The target is phage antitermination protein Q from Psychromonas, or possibly one domain of it. The site is a mostly helical surface where nonpolar side chains lie among charged ones, and a 65-residue minibinder meets it with two helices joined by a loop.

Target sequence: MSLNSNTCWLLSQWSIWARVGRAVPNGYGESPMFKEVAAKITKPNIMITDDEAMQIDAILAKLNVRDAEMAKAVVTYHFSNGNASHVARVLSYDAKKKINRKRADVLVKAGTAWVDACLFMNEVA

Starting binder: SAEEQIREHREVLAAQKRLAEGIVEEAKALGWSPSKVQQLAQKLQNSYDDLVEIGQGKEKEILAQ

Backbone model:
Amino acid sequence: MSLNSNTCWLLSQWSIWARVGRAVPNGYGESPMFKEVAAKITKPNIMITDDEAMQIDAILAKLNVRDAEMAKAVVTYHFSNGNASHVARVLSYDAKKKINRKRADVLVKAGTAWVDACLFMNEVA
Amino acid sequence: SAEEQIREHREVLAAQKRLAEGIVEEAKALGWSPSKVQQLAQKLQNSYDDLVEIGQGKEKEILAQ
Repeated sequence: MSLNSNTCWLLSQWSIWARVGRAVPNGYGESPMFKEVAAKITKPNIMITDDEAMQIDAILAKLNVRDAEMAKAVVTYHFSNGNASHVARVLSYDAKKKINRKRADVLVKAGTAWVDACLFMNEVA
Repeated sequence: SAEEQIREHREVLAAQKRLAEGIVEEAKALGWSPSKVQQLAQKLQNSYDDLVEIGQGKEKEILAQ
């Protein structure tokens, strides 16, 4: 089953887009054979359009204004390919106090629910 | 500490509820029908309830210590 909640999948796709979808693979100093393999890997990994990714990016920017800790938790979670322990470490560093894994997990879930609601609003509009 | 973990969970629940109220008000301001507003509110309530269930399990475990 390739489906998580649709929103969680979209956030994962956004994170890939933010890191590699804008990358220009040309000029990496790679052989033509390696470039073709890398391009195939990149293309299957990004299944959303630039417009869809920019929509999610704008929603995350809105979340960041409203609750920066929650926004950082969501972003860090997906940039780390779903590593909640890493989220806790990043949040602890930024807050200059210990933030445990369980708080990080709940922040990610709460932020994801908010993003889901924003996507629902965009679909209706 | 156990008390601190419970407090932190409740803080996140409060934040999620505040954000949910804000987005529901935004939908109303955009002129959404009551039916569509209710769908949005129900979606957010379901998510809130899931978070509450996580806290109830954690709270029970902590109180048993």

All structures and changes in binding described here are predictions, not measurements. Each mutant carries substitutions in the binder and is compared with the template, the best design up to that point.

E8L replaces a glutamate in helix 1 that hydrogen-bonds to target N100 and lies against R103. Predicted affinity decreases sharply, and the mutant cannot be placed reliably on the target. A purely nonpolar side chain is probably a poor partner for this polar, positively charged patch.

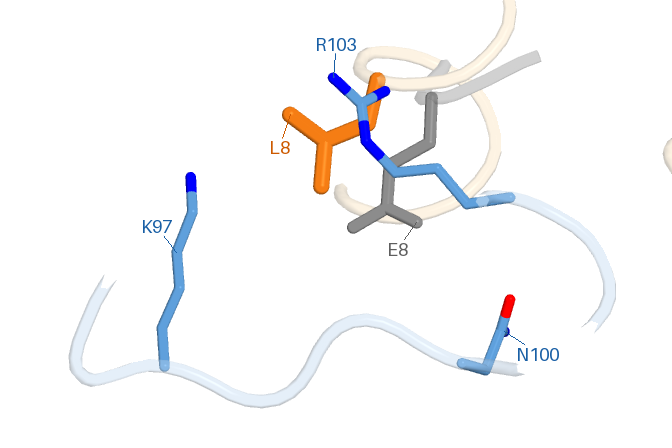
E8L, with the old side chain in gray, the new one in orange and target K97, N100 and R103 in blue. Dashes in these pictures mark polar contacts in a single prediction; the discussion ignores those that don't recur across predictions.

I54V shortens a helix 2 side chain that rests on target K109. The modelled interaction is about as strong as before. Valine keeps no lasting contact, which suggests that this one contributes little, and the template retains isoleucine.

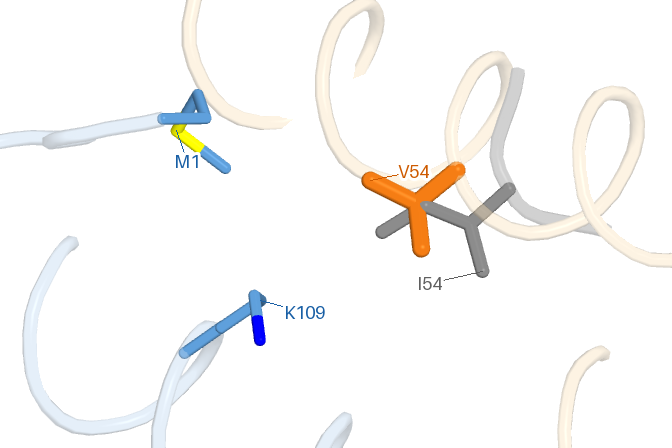
I54V beside target M1 and K109.

V12M/S47V alters both helices. Binder V12 sits among target R103, V106 and L107, while binder S47 only grazes target A113. The pair is computed to be highly unfavorable, and no dependable bound structure emerges. Either larger side chain might crowd the interface, but their effects cannot be separated.

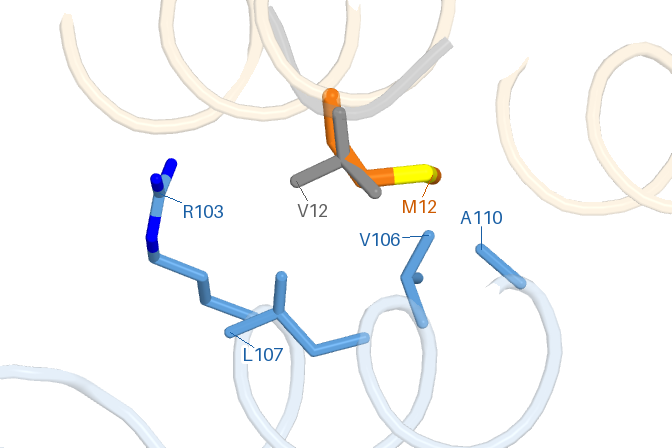
V12M laid onto the template's pose, with target R103, V106, L107 and A110.

R18Y exchanges the helix 1 arginine that forms a salt bridge with target D67. The modelled interaction gets much weaker. Tyrosine finds no steady partner, so the likely cost is a charge pair lost with nothing to replace it.

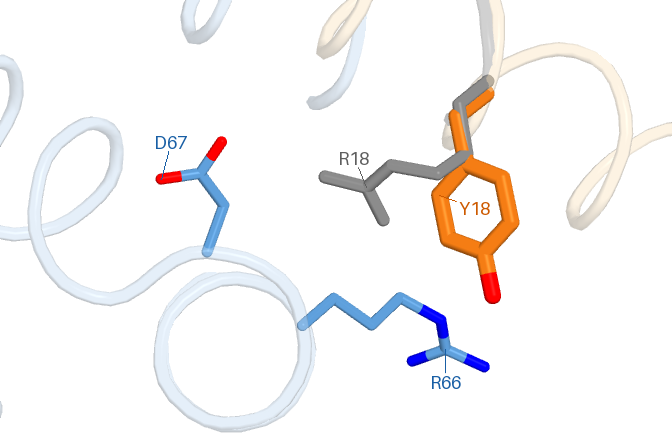
R18Y near target R66 and D67.

W32L changes the loop tryptophan, which lies against target F120, M121 and V124. Predicted affinity increases, and this mutant becomes the template. Leucine touches only M121, but binder A27 now reaches that methionine too, as binder L40 leaves it, and binder K36 settles on target F120. A smaller loop residue may let the neighboring helices seat themselves better.

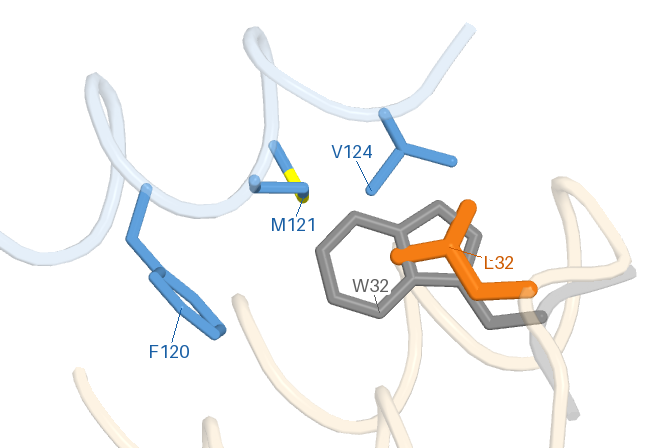
W32L with target F120, M121 and V124.

L44F puts an aromatic ring in helix 2 where leucine meets target A117. The result is a large decrease in predicted affinity, with no trustworthy placement of the binder. An alanine lets a facing helix come close, and there is probably no room here for a rigid ring.

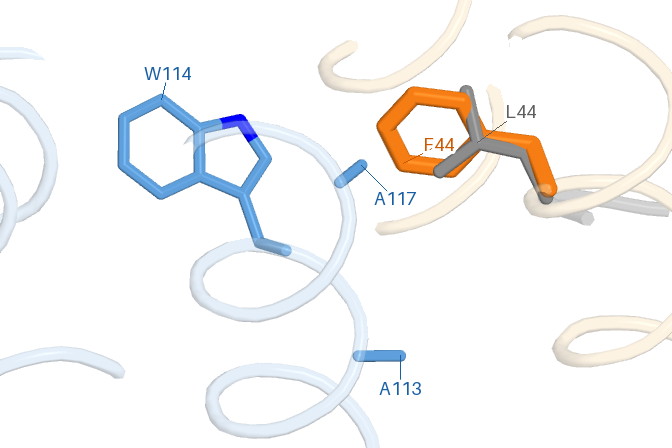
L44F facing target A113, W114 and A117.

L51F makes the same exchange farther along helix 2, at a leucine touching target K109 and A110. It is computed to be strongly unfavorable. Phenylalanine keeps both partners, while binder I54 loses target K109. I54V gave up that contact without penalty, so the contacts alone do not explain this result.

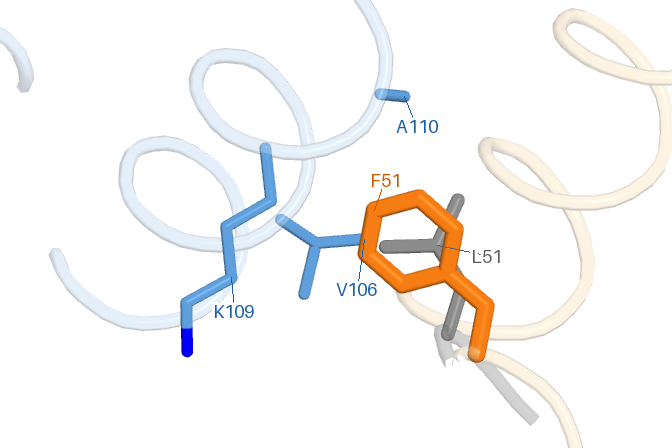
L51F with target V106, K109 and A110.

L19I swaps a helix 1 leucine, nestled against target R66, M70 and W114, for its isomer. The modelled interaction gets far weaker, and the bound arrangement becomes uncertain. Since size is unchanged, shape is the likely cause: isoleucine branches next to the backbone, which may fit this spot poorly.

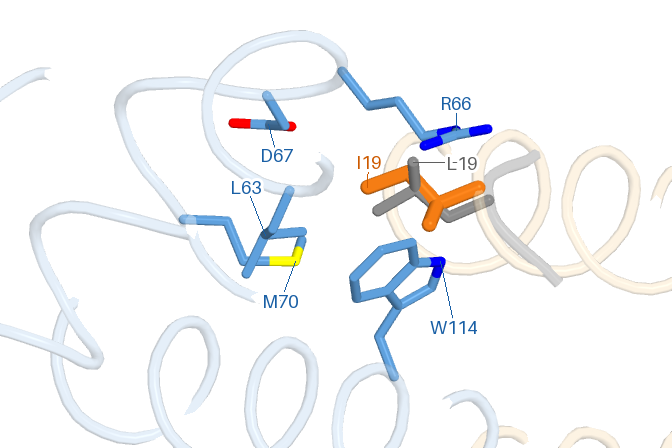
L19I among target L63, R66, D67, M70 and W114.

I23L makes the reverse swap one turn along, where isoleucine contacts target W114, A117, C118 and M121. The modelled interaction gets stronger, and L23 joins L32 in the template. Leucine keeps the same partners, while binder L40 regains target M121 and binder K43 reaches target A117. Moving the branch outward plausibly lets both helices fit this nonpolar patch more snugly.

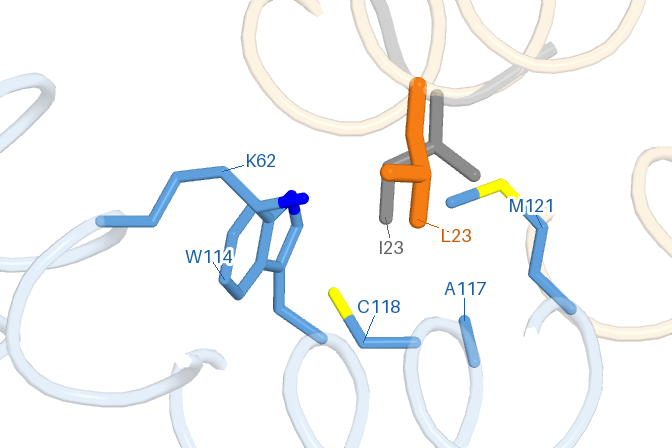
I23L with target K62, W114, A117, C118 and M121.

K43I replaces a helix 2 lysine that pairs with target D116 and lies along A117 and F120. Predicted affinity is essentially unchanged, and the template stays. Isoleucine keeps the nonpolar contacts without the salt bridge, while binder K36 loses target F120 and binder L32 shifts from target M121 to A125. This charge pair appears dispensable, at least when the packing remains.

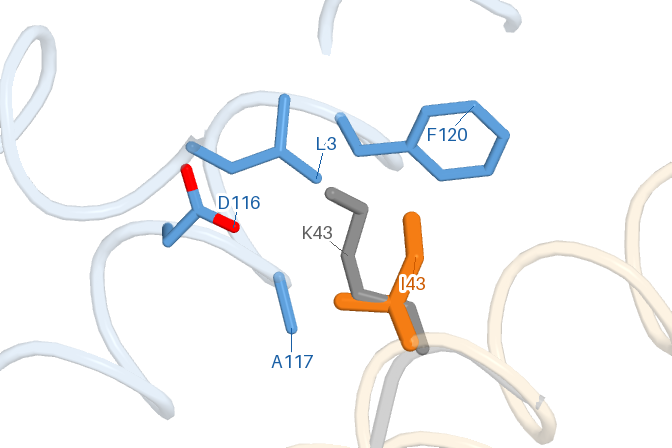
K43I beside target D116, A117 and F120.

K36I acts near the start of helix 2, where lysine touches target F120 and M121 and hydrogen-bonds to the F120 backbone. The substitution is computed to be roughly neutral and is not kept. Isoleucine contacts target V124 instead, and binder L32 loses target M121. This end of the interface seems to accept more than one arrangement.

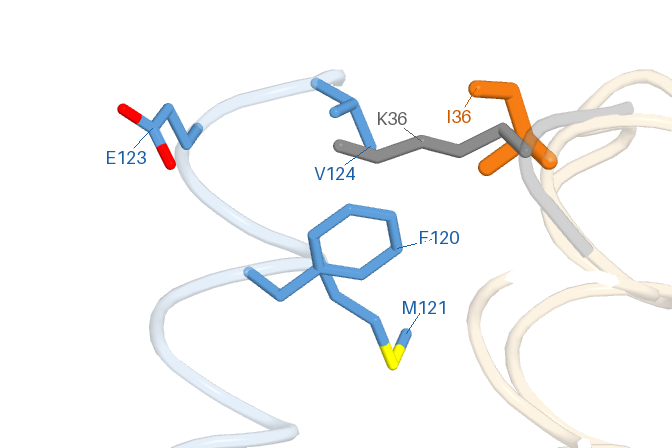
K36I with target F120, M121, E123 and V124.

L40W enlarges a helix 2 residue set against target A117, F120 and M121. Predicted affinity decreases steeply, leaving no convincing model of the complex. Leucine probably fills the available space already, so an indole ring would push the surfaces apart.

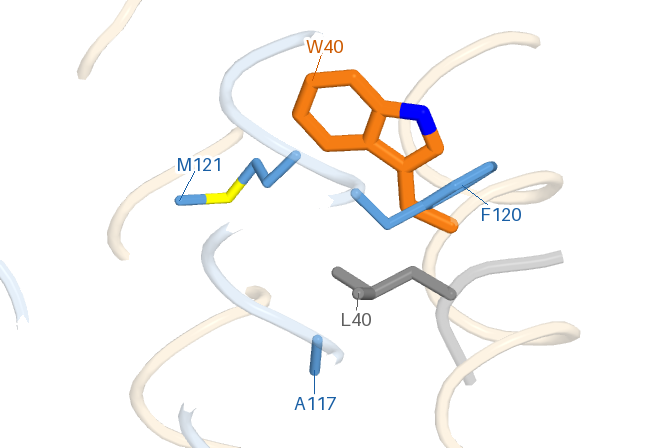
L40W facing target A117, F120 and M121.

L19N/K36A changes a position in each helix. Binder L19 now contacts target L63, R66, D67, M70 and W114, and binder K36 meets target F120 and M121. The modelled interaction holds about steady, and neither substitution is carried forward. Asparagine hydrogen-bonds to target D67 and preserves a backbone hydrogen bond with W114, while alanine only brushes target F120 and V124. Binder E26 gains target M121 but loses its salt bridge with R66. The new polar bond may offset lost packing, and asparagine, like leucine but unlike isoleucine, has no branch next to the backbone.

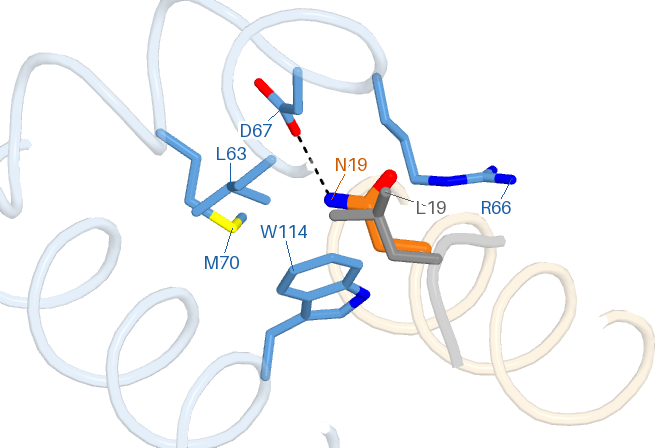
L19N among target L63, R66, D67, M70 and W114.

E8D/K58Q shortens the glutamate bonded to target N100 and R103 and neutralizes a helix 2 lysine resting on target K102. Predicted affinity hardly moves, so the template stands. Aspartate keeps the N100 hydrogen bond and forms a salt bridge with R103, while glutamine scarcely reaches K102. Taken with E8L, this suggests that an acidic group matters more than length at position 8.

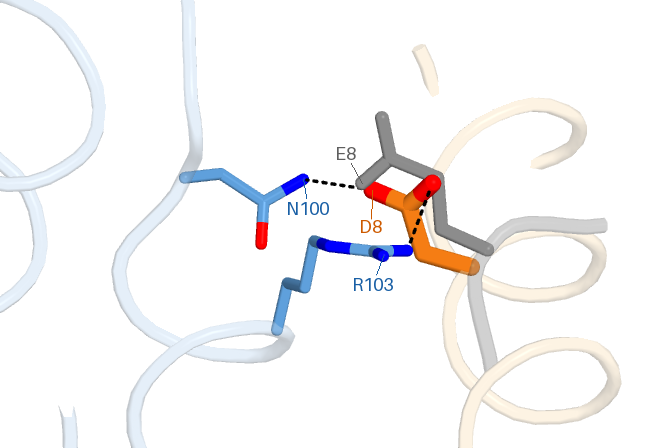
E8D with target N100 and R103.

L23V/K43G trims both the leucine contacting target W114, A117, C118 and M121 and the lysine spanning target D116, A117 and F120. Together they are computed to be very unfavorable. Valine reaches only W114, and glycine holds no contact. Packing around the binder's loop rearranges, and binder E8 and K36 lose hydrogen bonds to target N100 and F120, respectively. Uncovering the nonpolar patch is a likely cause, and glycine may also loosen helix 2, but neither substitution can be blamed alone.

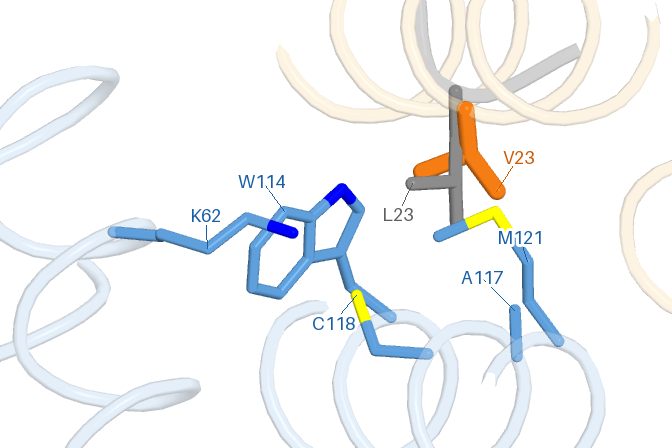
L23V with target K62, W114, A117, C118 and M121.

K36T puts a small polar residue in place of the lysine that meets target F120 and M121. There is no appreciable change in predicted affinity, and lysine is retained. Threonine touches target F120 and V124 without the backbone hydrogen bond, and binder L32 loses target M121. Position 36 again looks permissive.

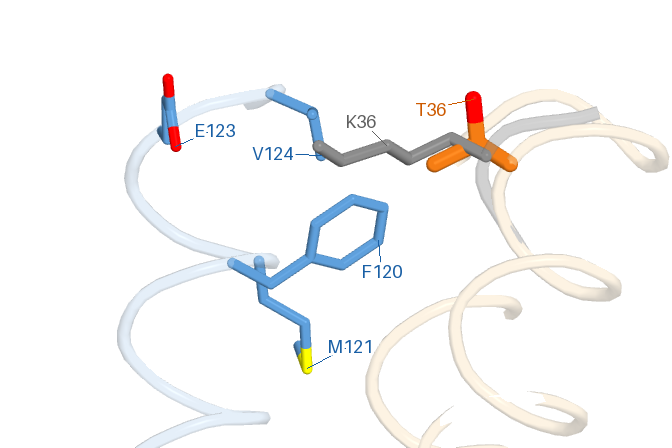
K36T beside target F120, M121, E123 and V124.

L23W introduces a large aromatic side chain where leucine faces target W114, A117, C118 and M121. The modelled interaction gets much weaker, and no reliable binding mode is found. Tryptophan is probably too bulky for a space that accommodates isoleucine and suits leucine better.

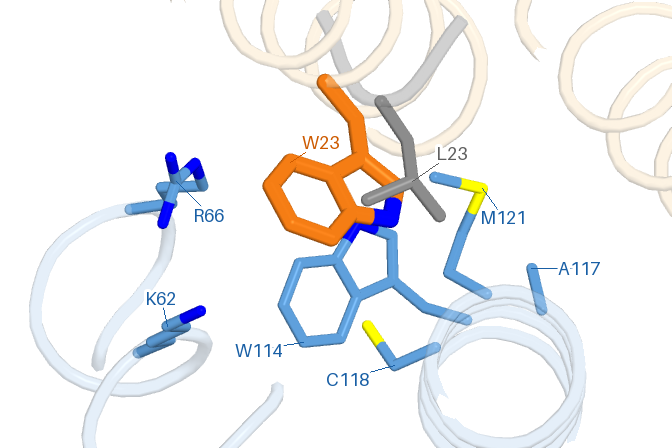
L23W with target K62, R66, W114, A117, C118 and M121.

H9L/G55V replaces a helix 1 histidine touching target V106 and a helix 2 glycine that has no regular partner. The pair is computed to be favorable and enters the template. Leucine lies along target K102 and R103, and valine covers V106. Binder L51 also reaches V106 and binder K58 gains a salt bridge with target D105, although binder E8 loses its hydrogen bond to target N100. Wider nonpolar contact and a steadier helix without glycine could both help, but neither substitution is tested alone.

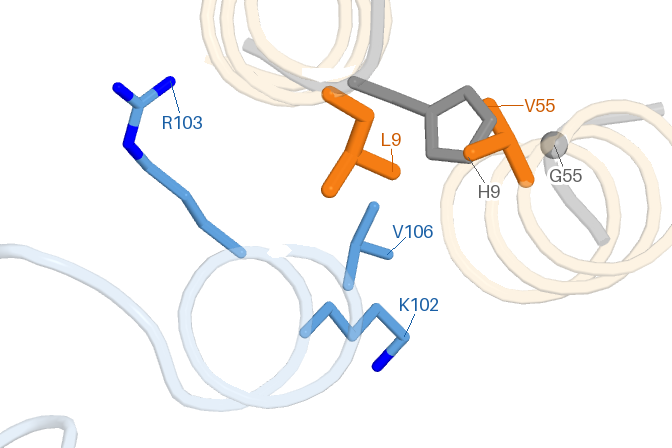
H9L/G55V with target K102, R103 and V106.

S35E/K58M changes two helix 2 residues: a serine with no consistent target contact, and the lysine that touches target K102 and V106 and pairs with D105. The modelled interaction is little changed, and the template is kept. Glutamate finds no partner, while methionine lies against the same residues as lysine without the salt bridge. The long side chain at position 58 may matter more than its charge here.

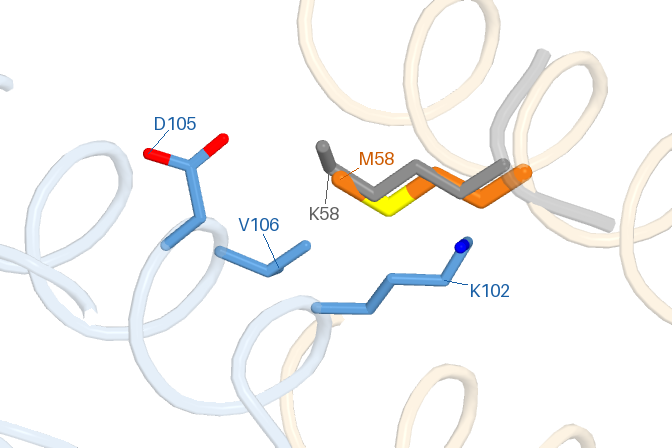
K58M beside target K102, D105 and V106.

The best design overall is H9L/I23L/W32L/G55V. Its predicted affinity is far higher than that of the starting binder, and its interface is modelled with confidence.

Final binder: SAEEQIRELREVLAAQKRLAEGLVEEAKALGLSPSKVQQLAQKLQNSYDDLVEIVQGKEKEILAQ

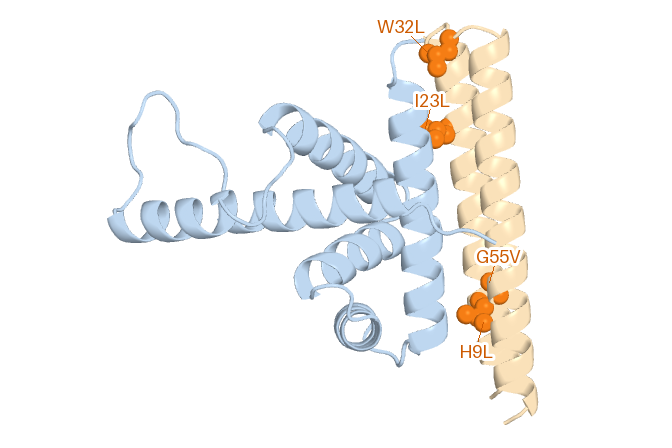
The final complex, with the target in pale blue, the binder in pale orange and the H9L/I23L/W32L/G55V side chains as orange spheres.

For this target, the predictions favor medium-sized aliphatic side chains over two nonpolar patches. Binder L23, L40 and L44 cover the region of target W114, A117, F120 and M121, with leucine preferred to isoleucine at 23 and to tryptophan at loop position 32. Binder V12, L51 and V55 gather around target V106, with binder L9 alongside, though L9 and V55 are supported only as a pair. Position 19 suits leucine, and accepts asparagine in combination with K36A.

Among the polar positions, the predictions favor an acidic residue at 8, near target R103, and arginine at 18, opposite target D67. Binder positions 36, 43, 54 and 58 allow more freedom, and the salt bridges at 43 and 58 appear replaceable by nonpolar contact. The changes to avoid are aromatic rings at 18, 23, 40, 44 and 51, leucine at 8, isoleucine at 19, and the combinations V12M/S47V and L23V/K43G.